# Nanobody changes against a glutathione peroxidase-like protein

A loop tryptophan was the most distinctive residue of this site on a glutathione peroxidase-like protein from Atheta coriaria. The site was mostly loops and also offered a histidine, a cysteine and several lysines. All structures and binding outcomes here were computed, not measured.

Target sequence: MSQRVTRSAAAAGGKKPTLELPMEAKKVSKPKKTPTAKATKKAEETQKTAAIPENGDKAADDSIYAFTANDIKGTPVSLDKYKGHVCIIVNVASRCGHTKINYQQLVDLYEKYADDKGLKILAFPCNQFGAQEPGTPEAICKFVEKYNVKFDMFEKINVNGPNAHPLYKFLSSKLPDPKGKGDKIKWNFTKFIIDVDGKPVERFTPATKPITLVETLNKYW

Starting nanobody, numbered sequentially along the chain: QVQLVESGGGLVQPGGSLRLSCAASGFTLRNYEVNWYRQVPGQGLEWVTSIGDEENIAYADSVKGRFTVSRDNPKSTVSLQMNSLKPEDTGVYYCMAIQYDDYDDIHWGQGTQVTVSS

Each candidate was made from, and compared with, the best design up to that point, called the parent sequence.

## 1. G52L+I106V

G52L+I106V raised predicted affinity, and both changes were kept. In CDR2, Gly52 had only grazed target Gly97, whereas Leu52 lay against target Gly97 and His98. In CDR3, position 106 traded a faint contact with target Trp187 for one with target Thr6. The added leucine surface was the likelier cause, though neither change was tested alone.

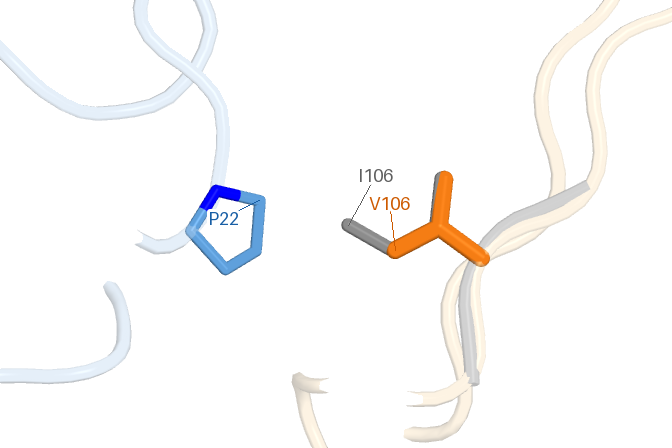
I106V near target Pro22, with the old binder laid onto the new pose, the old side chain gray, the new one orange and the target blue. Only one of the repeated predictions is pictured each time, with dashes for its possible hydrogen bonds; the text counts only contacts that most of the models share.

## 2. D102Y+V106P

After D102Y+V106P, the modelled hold was about the same, and the parent sequence stood. Binder position 102 gave up a salt bridge to target Lys181 and leaned on target Lys179, while Pro106 made no lasting contact. Binder Asp104 picked up the bridge, perhaps compensating.

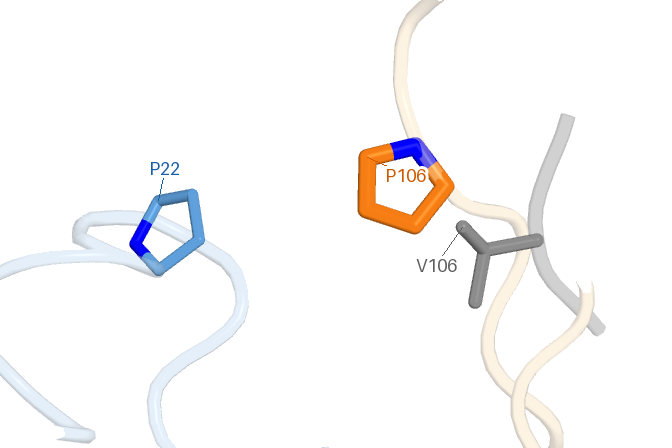
V106P near target Pro22.

## 3. Y100T+V106K

With Y100T+V106K in place, predicted binding rose, and this candidate became the parent sequence. Binder Thr100 only brushed target His98 and Ala207, where the tyrosine had rested. However, binder Lys106 reached target Trp187, as did binder Met96. Lysine's long hydrocarbon stem can cover an aromatic ring, which may have outweighed the lost packing.

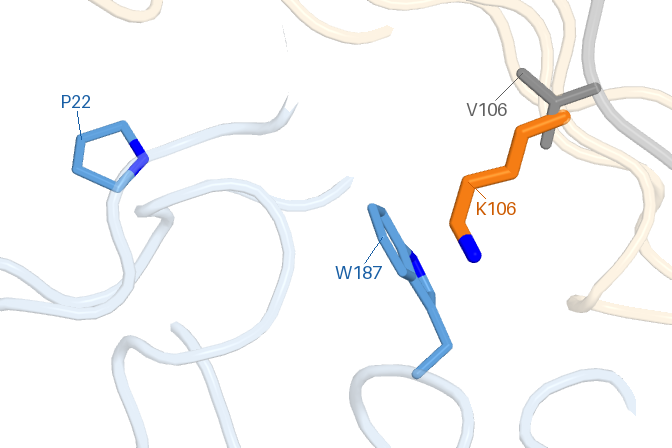
V106K with target Pro22 and Trp187.

## 4. S50I+D104T

S50I+D104T left a far weaker predicted binder that could not be placed reliably, and was dropped. Binder Ser50 had touched target Cys96 and hydrogen-bonded to target Gln132, while binder Asp104 had formed a salt bridge with target Lys186. Isoleucine lacks the hydroxyl and threonine the charge, so either could have been responsible.

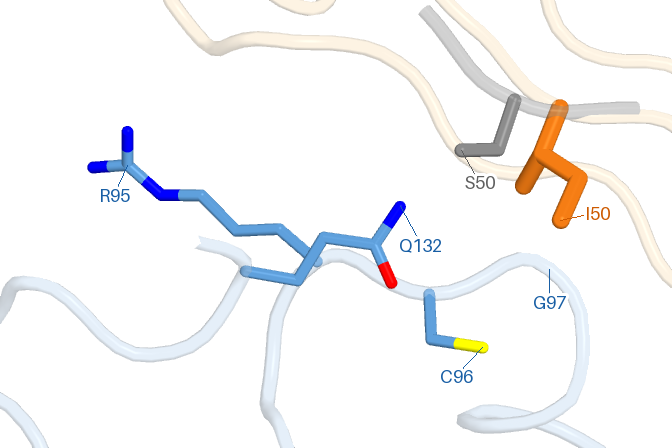
S50I with target Arg95, Cys96, Gly97 and Gln132.

## 5. D104K

The D104K candidate was predicted to bind far less tightly than the parent sequence, which was retained. The salt bridge to target Lys186 vanished, and the new lysine found no steady partner. The binder shifted, losing hydrogen bonds to target Gly97, Lys100 and Gly130. A positive charge probably suited this lysine-rich loop poorly.

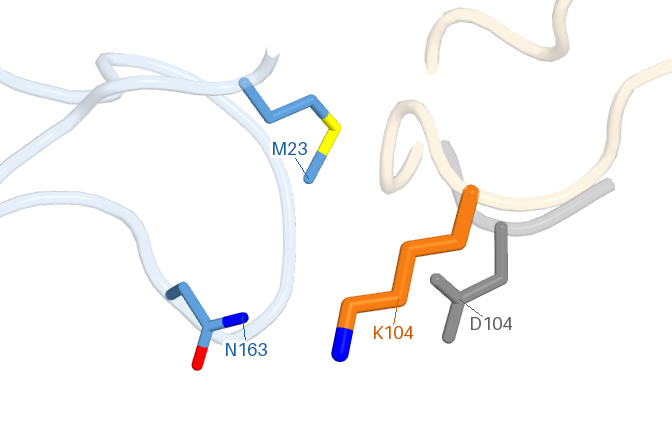
D104K with target Met23 and Asn163, the old binder laid onto the new pose.

## 6. Y103F+D104K

Y103F+D104K lowered predicted affinity and was not kept. Binder Phe103 still packed against target His98, Trp187 and Pro206 but lost the tyrosine's hydrogen bond to that histidine. Binder Lys104 merely skimmed the target's Lys186 loop. The loss was milder than with D104K alone, possibly because the shifted pose paired binder Lys106 with target Glu20.

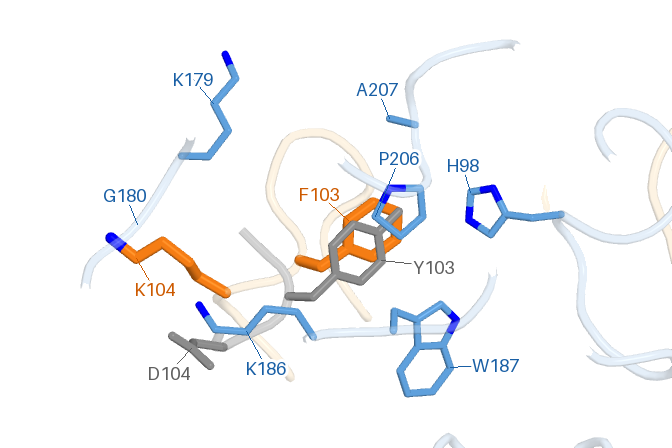
Y103F+D104K with target His98, Lys179, Gly180, Lys186, Trp187, Pro206 and Ala207.

## 7. I98V

I98V made the computed hold neither appreciably tighter nor looser, so the binder kept Ile98. Both side chains rested on target Trp187, suggesting that the extra methyl group contributed little.

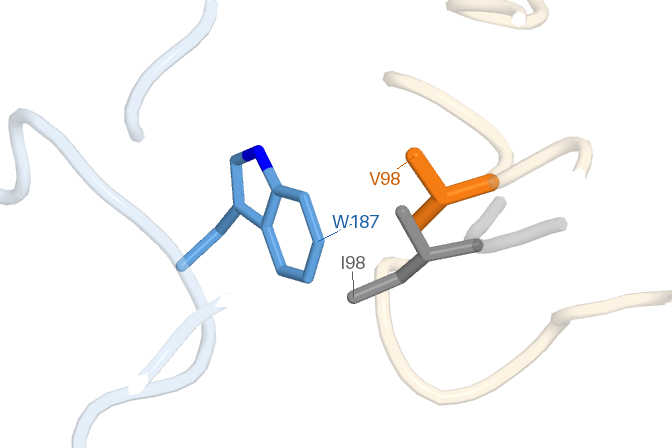
I98V with target Trp187.

## 8. N35T+L52S

With N35T+L52S, predicted binding fell sharply, and the pair was discarded. In CDR1, the shorter Thr35 lost the hydrogen bond to target Gln132. In CDR2, Ser52 still met target Gly97 but no longer reached target His98. Both losses plausibly mattered, though their shares could not be separated.

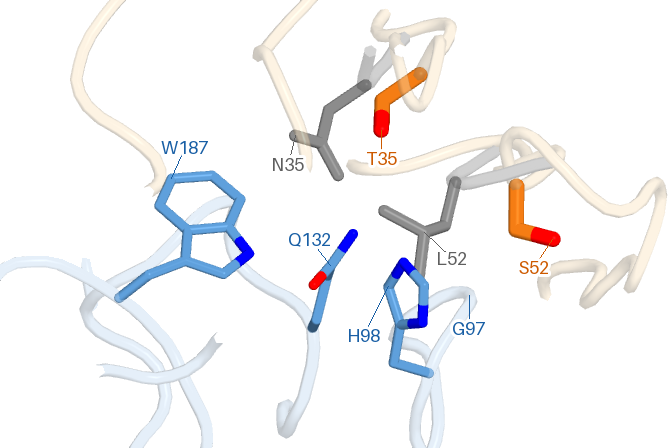
N35T+L52S with target Gly97, His98, Gln132 and Trp187.

## 9. Q99G

Q99G left the nanobody a stronger predicted binder and was carried forward. Neither residue at this CDR3 position made steady contact with the target, but binder Tyr103 gained packing against target Ala207. Glycine's backbone freedom may have let the loop settle more closely.

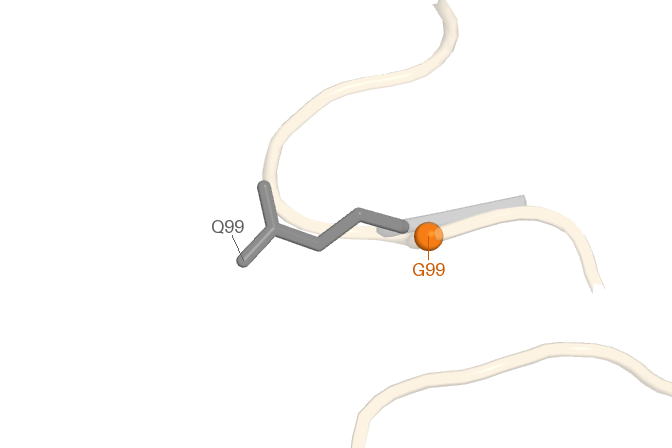
Q99G, with no target residue close enough to draw.

## 10. N56D

The N56D candidate bound less tightly in the prediction and was set aside. Both side chains at this CDR2 position touched target Ile101 and hydrogen-bonded to its backbone, so local contacts did not explain the result. Farther away, binder Trp108 lost contact with target Leu19.

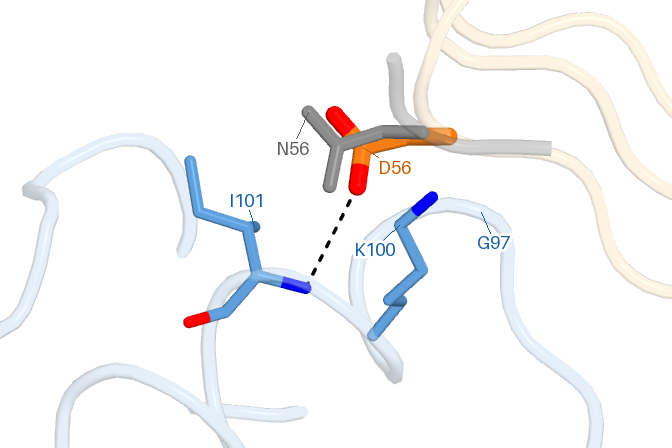
N56D with target Gly97, Lys100 and Ile101.

## 11. E33L+D104Y

E33L+D104Y greatly lowered predicted affinity, gave no dependable pose and was rejected. In CDR1, Glu33 had hydrogen-bonded to target Trp187 and the target's Gly97 backbone, which a leucine side chain cannot do. Binder Tyr104 lacked the charge that had paired with target Lys186. Either loss might have unseated the binder.

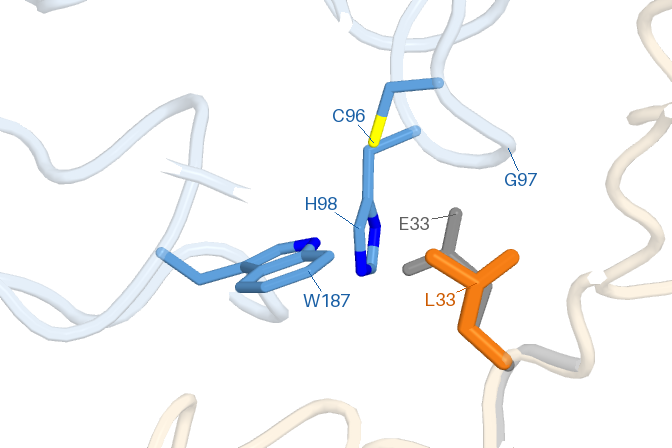
E33L with target Cys96, Gly97, His98 and Trp187, the candidate laid onto the earlier pose.

## 12. A58Y

After A58Y, the modelled hold was much looser, so the alanine stayed. In CDR2, Tyr58 pressed against target Arg95 and Cys96, which alanine had hardly reached. Yet binder Ser50 left target Cys96, and hydrogen bonds to target Trp187 and Lys100 disappeared. The bulky ring apparently gained its contacts by displacing others.

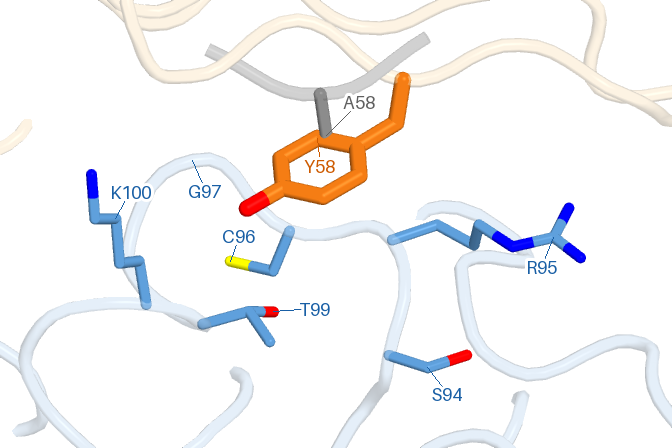
A58Y with target Ser94, Arg95, Cys96, Gly97, Thr99 and Lys100.

## 13. N35G

With N35G in place, predicted binding fell, and the parent sequence stood. The hydrogen bond to target Gln132 went with the side chain, and binder Tyr37 stopped packing against target Gly130. This single change suggested that binder Asn35 mattered in its own right.

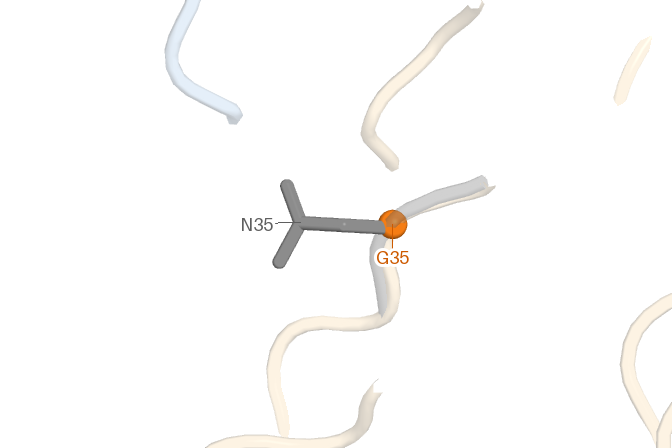
N35G, with the old binder laid onto the new pose and no target residue close enough to draw.

## 14. N56R+A58P

N56R+A58P left a much weaker predicted binder and was dropped. Binder Arg56 gave up target Ile101 for target Lys100 and Tyr147, bringing its positive charge near target Lys146. Binder Pro58 sat against target Arg95. Charge repulsion, the lost backbone hydrogen bond or proline's rigidity could each have contributed.

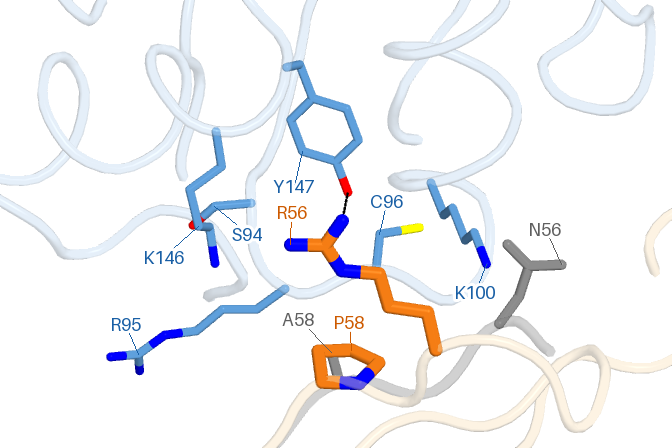
N56R+A58P with target Ser94, Arg95, Cys96, Lys100, Lys146 and Tyr147, the old binder laid onto the new pose.

## 15. N35R+Y103V

The N35R+Y103V candidate was predicted to bind far less tightly, had no trustworthy pose and was discarded. Binder Tyr103 had spanned target His98, Lys186, Trp187, Pro206 and Ala207, probably too broad a surface for valine. Arginine may also have been too long to replace binder Asn35 beside target Gln132.

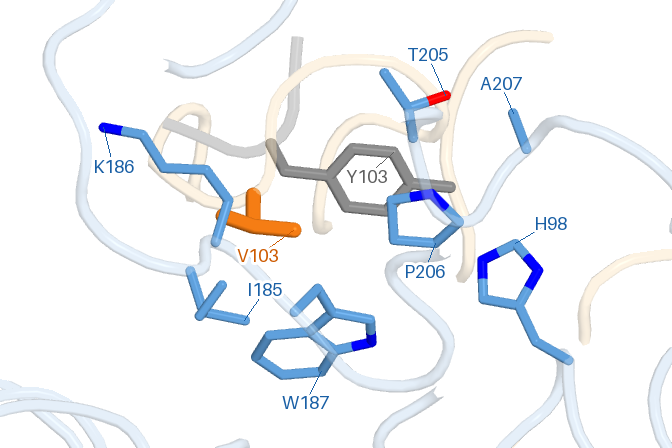
Y103V with target His98, Ile185, Lys186, Trp187, Thr205, Pro206 and Ala207, the candidate laid onto the earlier pose.

## 16. L52T+Y103T

L52T+Y103T lowered predicted affinity steeply and was not adopted. Binder Thr52 retained only target Gly97, and binder Thr103 only target Trp187, so both lost target His98. Binder Glu33 also lost its hydrogen bonds. The smaller side chains seemed unable to fill this part of the interface.

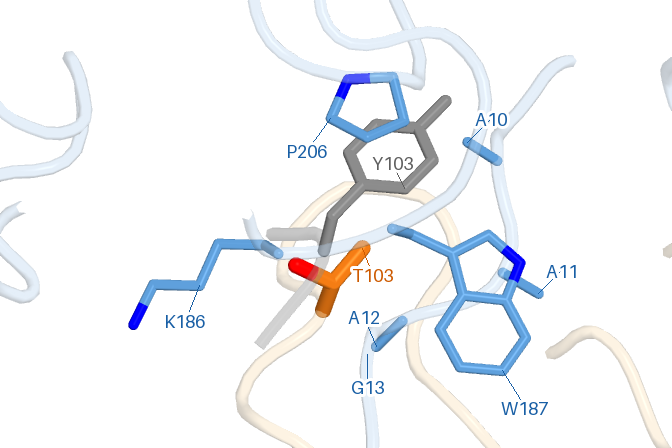
Y103T with target Ala10, Ala11, Ala12, Gly13, Lys186, Trp187 and Pro206.

## The best design and the target's preferences

Candidate 9 was the best design. It carried G52L+Q99G+Y100T+I106K, had a confidently modelled interface and was predicted to bind far better than the start.

Final sequence: QVQLVESGGGLVQPGGSLRLSCAASGFTLRNYEVNWYRQVPGQGLEWVTSILDEENIAYADSVKGRFTVSRDNPKSTVSLQMNSLKPEDTGVYYCMAIGTDDYDDKHWGQGTQVTVSS

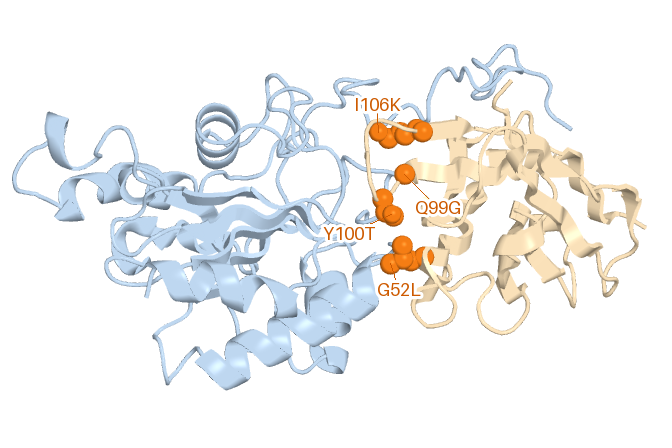
The final complex, with the target pale blue, the binder pale orange and side chains that differ from the start as orange spheres.

The predictions favored covering target Trp187 with the hydrocarbon surfaces of binder Met96, Ile98 (or valine), Tyr103 and Lys106, and flanking target His98 with binder Leu52 and Tyr103. They favored an acid at binder position 104 facing target Lys186, and a flexible glycine at binder position 99. Hydrogen bonds completed the interface: binder Glu33 to target Gly97 and Trp187, binder Asn35 and Ser50 to target Gln132, and binder Asn56 to target Ile101.

On the binder, the predictions disfavored lysine at 104, a bulky ring at 58, charge at 56 and removal of the Asn35 side chain. They also argued against smaller residues at 52 and 103 and hydrophobic ones at 33 and 50, although that evidence came only from paired changes.